# Fitting a minibinder to a phasin

A methionine juts from a helix of the target, a phasin family protein from *Hufsiella arboris*, and nonpolar side chains of an 81-residue minibinder gather around it.

Target: MAILNVSDLLNTMLGAAKESAAEKWPVMKDLATLSFKNISQNLVQIELMKLKGTITEEQSKLLIEMQKNAFKMMLLAQETVGLLIVEHTLNAALDAVRAVVNTAVGWTII

Starting binder: QLSNAKKELIEALLKEFRRPLRQARRLFEQGPADDEDDDGDANFFSLMFNTLYAFLAALSKSPVFSDHDDLDELFAILFED

This is the structural model for those sequences.
């Protein structure tokens, strides 16, 4: 039985990201929300595929690495956003859901 | 609008996708060594491809990458050996 929920993950990540990005949040919000929604959906799918035995821990970590790099590239494409705030915002969001995700999946994937 | 240094950083980050994509393809081709009737679900390759596609689609809407030539260049970087 899958435990993770897209809306719960997204809302939790958005709350942490907004707090971390501070005055840059209005510039980052639209792309970050899109990216965190995709990340949330992929995390739920990883849990479902793990329950079905159709994904490995190594494959799950590769997907997460790709998602993190995609987030950085999308946000860096904005002129007023630098790498430091992008990484800080991403890490804050992932930190907020780390325990729930890793416990539900049973692997340390974030 | 986008500085050369920032574009180079984005390109360097894009090149980091090459190794995970190659590894993912190899793991998919190896597969678990079973042939069970489970062919209707999202698999690792489909999830990876959908992730990459969603990312490229979002980039195509960015004012930095509004030109199809820029997207073709990024795509070529992604799949270069």

That methionine is target M73. All structures and binding effects here come from computation, not measurement. Each candidate makes swaps in the template, the best binder so far, and is compared with it.

## Along the binder's helices

Binder L9 touches target L76 and L83, while L13, P20 and V64 touch target M73, L62 and A77 respectively. What happens to binding with L9I+L13F+P20F+V64I?

It is predicted to improve, and this becomes the template. In a shifted pose, F13 covers target M73, L76 and A77, F20 meets target M66, N69 and A70, and both new isoleucines reach target E79. The rings probably bury more nonpolar surface, and removing proline may steady helix 1, but no swap earns sole credit.

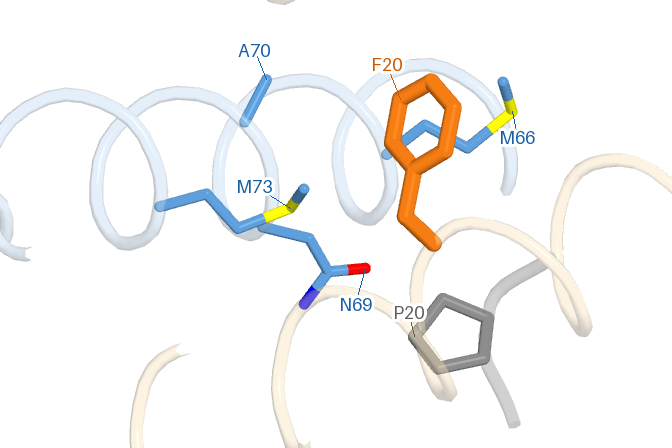
P20F near target M66, N69, A70 and M73, with the old binder laid onto the new pose (old side chain gray, new orange, target blue). Each close-up shows one of several predicted models, with close polar atoms joined by dashes; some don't hold up in repeat predictions, and the text doesn't count them.

Binder F17 touches target M73, Q30 and S62 hydrogen-bond to target E58 and the A77 backbone, and A54 grazes target N38 and M74. Judge F17Y+Q30N+A54S+S62E: does binding drop?

Yes, predicted binding drops, with no reliable pose. Tyrosine's hydroxyl may suit the nonpolar patch poorly.

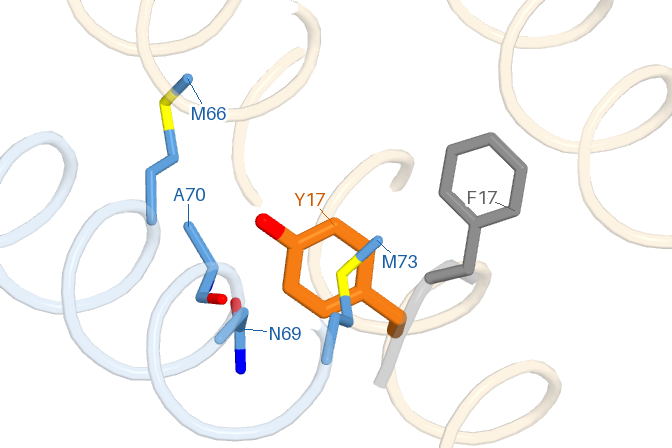
F17Y on the earlier pose, near target M66, N69, A70 and M73.

Binder E16 hydrogen-bonds to target N69 and pairs with K72, but lies near target E87. D34 has no steady partner, and M48 brushes target L63 and M66. Does E16I+D34S+M48R retain less affinity than the template?

No, it holds more in the model and takes over. I16 lies against target N69, K72 and M73, S34 skims target G53 and T54, and R48 makes no lasting contact. Binder Q23 now hydrogen-bonds to target N69. Relieving repulsion between the glutamates may outweigh the lost salt bridge.

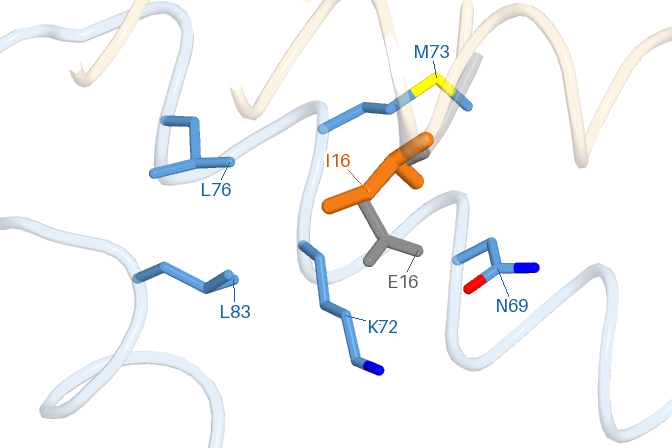
E16I near target N69, K72 and M73.

In helix 3, binder P63 grazes target A77 and Q78, and F65 has no steady contact. Suppose P63S+F65K were present: would this be a poorer binder?

Yes, a far poorer one by prediction, with no dependable pose. Such slight contacts do not explain the loss.

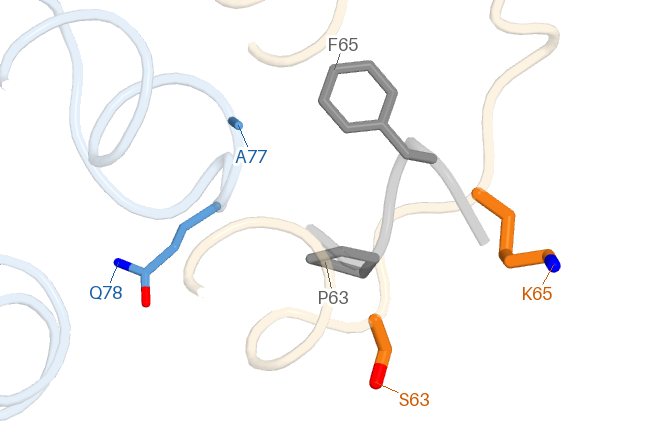
P63S+F65K on the earlier pose, near target A77 and Q78.

Binder F13 covers target M73, L76 and A77, while A24 brushes target M66. Plainly, does F13I+A24V help or harm?

It harms predicted binding greatly, leaving the pose uncertain. Isoleucine may not span the ring's patch, or valine may crowd the interface.

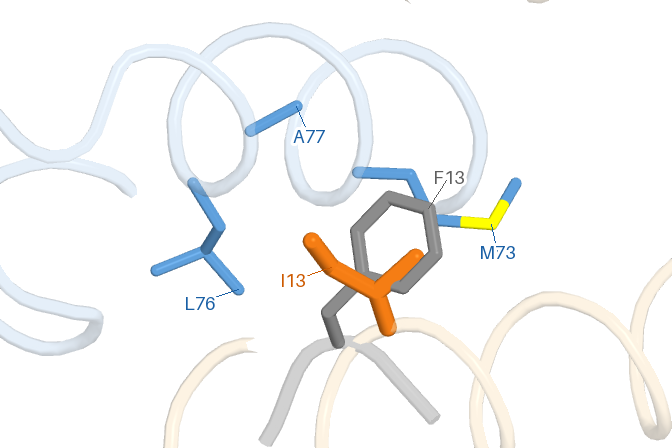
F13I near target M73, L76 and A77.

## Around target L62 to N69

Binder I16 rests on target N69, K72 and M73, and T51 hydrogen-bonds to target Q67. P32 skims target T54, and N4 lacks a partner. What happens with N4E+I16E+P32L+T51I?

Computed binding gets much weaker, and no clear pose emerges. Isoleucine cannot supply threonine's hydrogen bond, and E16 may restore the repulsion.

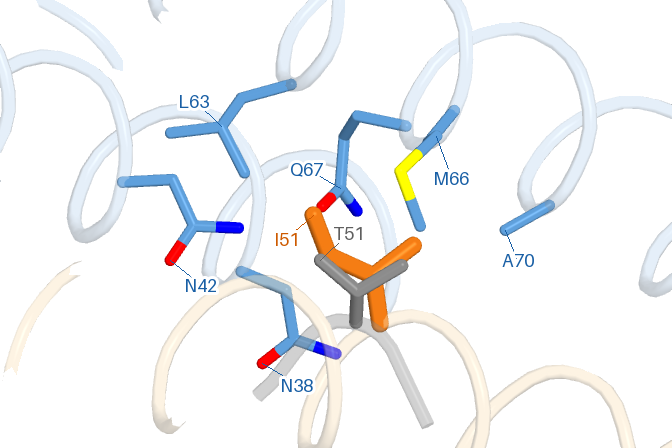
T51I near target N42, M66 and Q67.

Binder R19 grazes target N69, L27 touches target L62, L63 and M66, and I64 meets target E79. Judge R19S+L27T+I64V: does binding drop?

Yes, steeply in the prediction, with no trustworthy pose. Shortening these side chains together may remove too much packing, but the responsible swap is unknown.

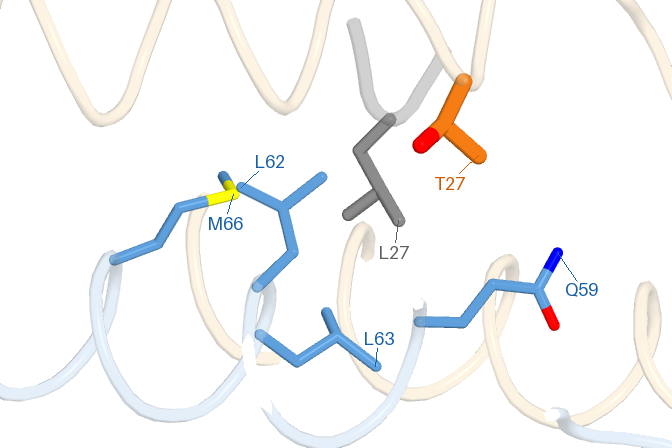
L27T on the earlier pose, near target Q59, L62, L63 and M66.

Binder Q23 lies on target L62 and M66 and hydrogen-bonds to N69, while binder A33 bonds backbone to backbone with target T54. Does Q23V+A33E retain less affinity?

Yes, far less is predicted, and the pose is unresolved. Valine lacks glutamine's reach and amide, a plausible cause.

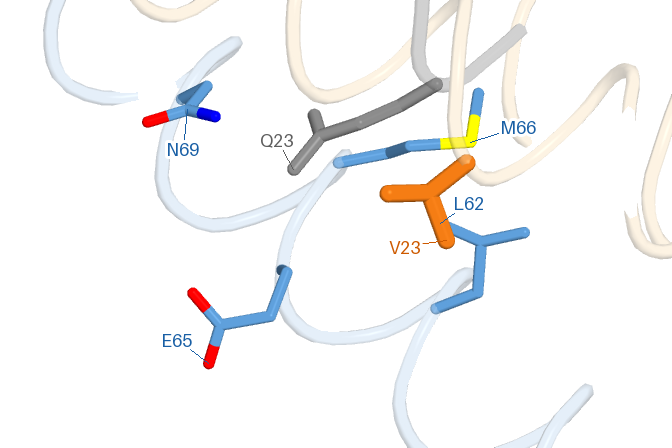
Q23V on the earlier pose, near target L62, E65, M66 and N69.

Near binder Q23 and its bond to target N69, binder A24 brushes target M66 and R26 touches target L62. Would Q23F+A24E+R26F make a poorer binder?

Yes, a much poorer one in the model, without a firm pose. Added rings apparently cannot offset losing the amide or placing a charge beside methionine.

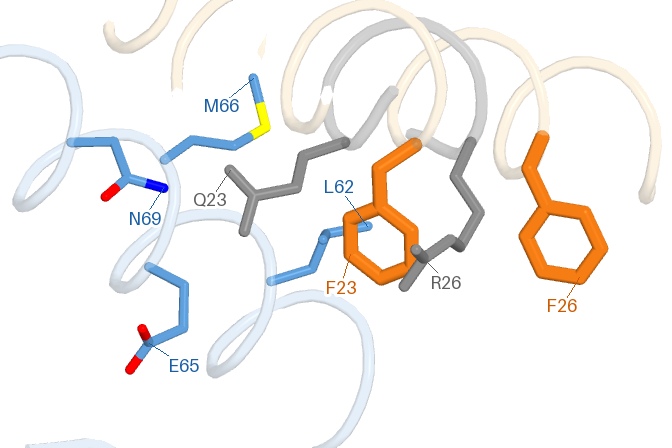
Q23F+R26F on the earlier pose, near target L62, E65, M66 and N69.

## Binder helix 2 and the preceding loop

Binder N43 hydrogen-bonds to target Q45 and touches M49, binder F55 meets target M73, and E36 and L59 lack steady partners. Does E36L+N43E+F55A+L59V help or harm?

It helps predicted binding and becomes the template. E43 forms a salt bridge with target K52, and L36 settles on target T54. A55 still touches target M73, which V59 grazes. The charge pair is a likely contributor, though it is not tested alone.

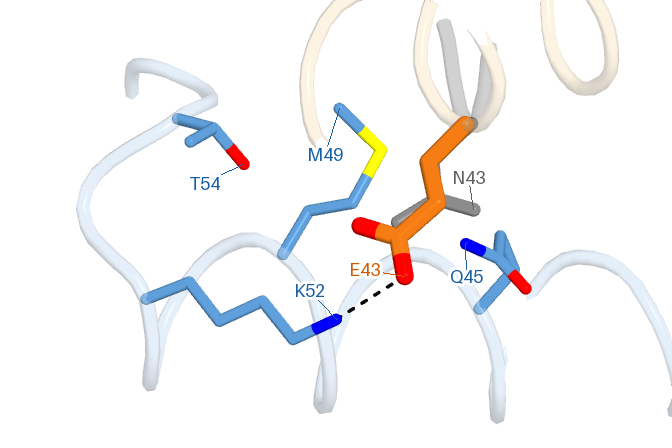
N43E near target Q45, M49, K52 and T54.

Binder L27 contacts target Q59, L62, L63 and M66, and A58 contacts target M73 and M74. What happens if we go with L27P+A58V?

Modelled binding improves, and both swaps carry forward. V58 reaches target L31 as well as M74. P27 gives up leucine's contacts, while binder F28 gains target Q59. Valine may fill a nonpolar hollow, and proline may stiffen the loop.

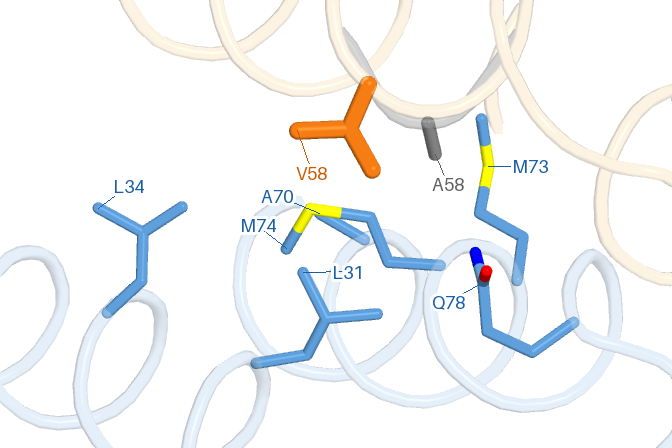
A58V near target L31, M73 and M74.

Binder I16 touches target N69 and K72, E43 pairs with target K52, F44 lies on target Q59 and L63, and I64 meets target A77 and E79. Judge I16E+E43Q+F44V+I64A: does binding drop?

Yes, predicted binding drops sharply. The pose shifts, E16 and A64 lose steady contact, Q43 keeps only target M49, and V44 trades target L63 for I55. The salt bridges of binder positions 6 and 43 vanish. Lost packing and charge pairing probably compound each other.

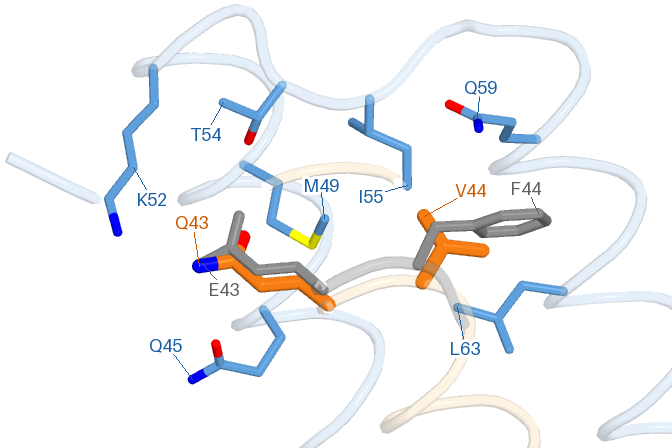
E43Q+F44V near target M49, K52, I55, Q59 and L63.

## Toward target E58, N69 and E79

Binder Q23 now spans target L62, E65 and M66 while bonding to N69, and binder Q30 has no steady contact. Does Q23T+Q30V retain less affinity?

Yes, much less by computation, with no settled pose. Threonine is polar but probably too short to replace glutamine.

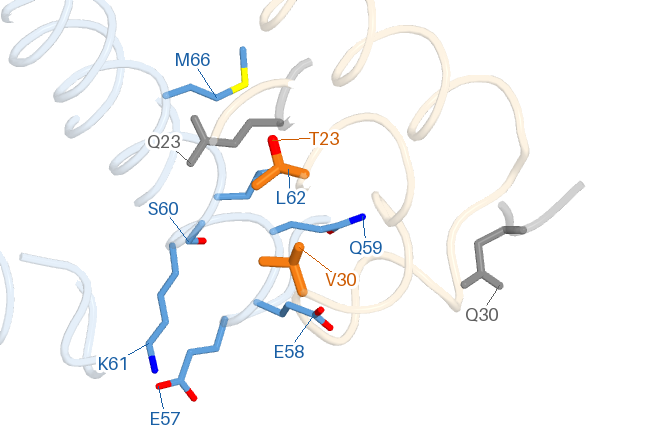
Q23T+Q30V on the earlier pose, near target E58, Q59, L62 and M66.

Binder Q23 has those same partners, G40 skims target M49 and T54, and A54 grazes target N38. Suppose Q23T+G40S+A54K were present: would the binder be poorer?

Yes, it is predicted to be far poorer and cannot be placed reliably. The repeat casts suspicion on Q23T, though a bulky lysine could also interfere.

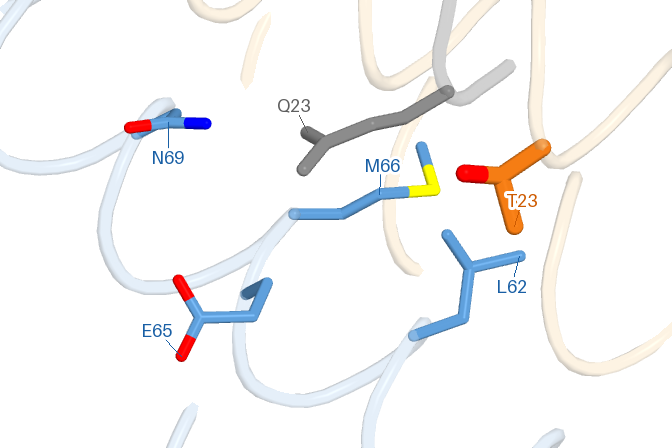
Q23T on the earlier pose, near target L62, E65, M66 and N69.

Binder F28 rests on target E58, Q59 and L62, G40 skims target M49 and T54, and P63 touches target Q78. Does F28Y+G40H+P63K help or harm?

It severely harms expected binding, and the pose is unclear. Replacing glycine and proline may disturb the backbone, so the new hydroxyl cannot be singled out.

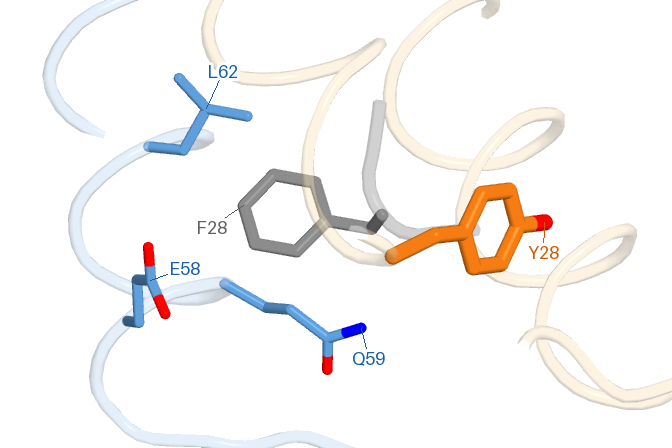
F28Y on the earlier pose, near target E58, Q59 and L62.

Binder F44 lies on target Q59 and L63, and H68 hydrogen-bonds to target E79. What happens with F44V+H68P?

Predicted binding gets far weaker, without a convincing pose. Valine probably covers target L63 poorly, and proline cannot donate histidine's hydrogen bond.

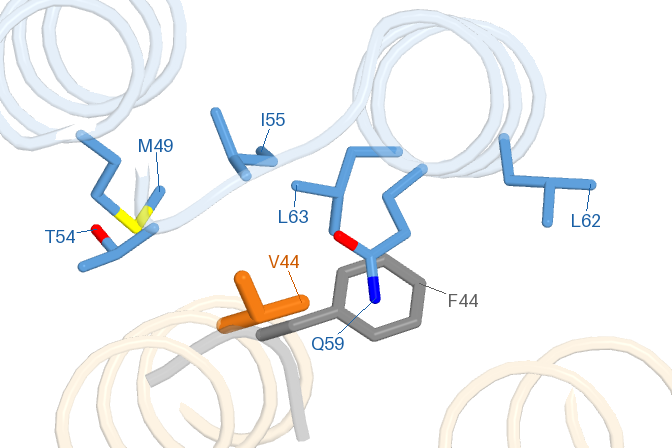
F44V near target I55, Q59 and L63.

Binder K6 forms a salt bridge with target E79, and F28 covers target E58, Q59 and L62. Judge K6R+F28Q: does binding drop?

Yes, heavily in the model, leaving the placement in doubt. Arginine keeps the charge, which points toward the lost ring, although its different shape could matter too.

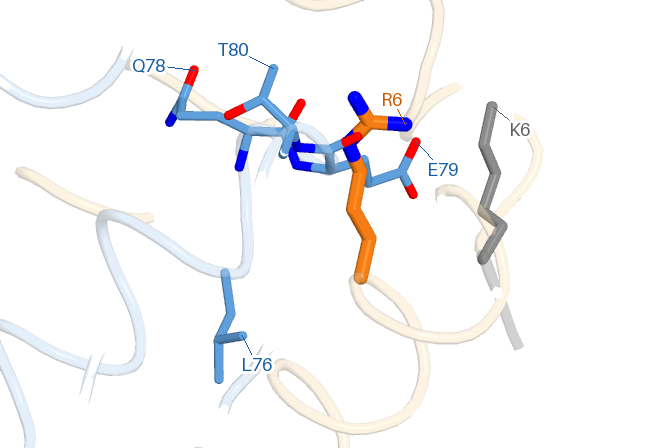
K6R on the earlier pose, near target L76, Q78, E79 and T80.

## The whole interface

The best design carries L9I+L13F+P20F+V64I, E16I+D34S+M48R, E36L+N43E+F55A+L59V and L27P+A58V. It is predicted to bind far better than the start, with a confidently modelled interface.

Final binder: QLSNAKKEIIEAFLKIFRRFLRQARRPFEQGPASDLDDDGDAEFFSLRFNTLYAALAVVSKSPIFSDHDDLDELFAILFED

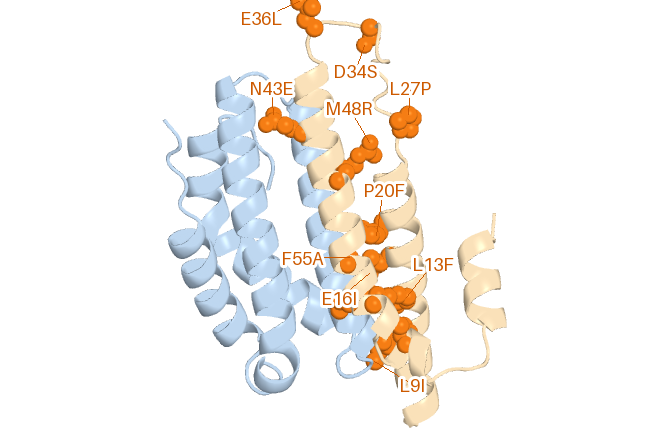
The final complex, target pale blue and binder pale orange, with side chains that differ from the start as orange spheres.

The predictions favor nonpolar cover along the target helix bearing M66 and M73: rings at binder positions 13, 17 and 20, flanked by I9, I16, V58, V59 and I64. Binder F28 and F44 extend that cover to target Q59, L62 and L63.

They also favor matched polar partners: binder Q23 for target N69, T51 for target Q67, E43 for target K52, and K6 and H68 for target E79.

Because swaps always come in groups, the cautions are inferences. The predictions argue against replacing Q23, giving up the rings at 13, 28 or 44, returning an acid to 16, or removing the hydrogen-bonding groups at 51 and 68.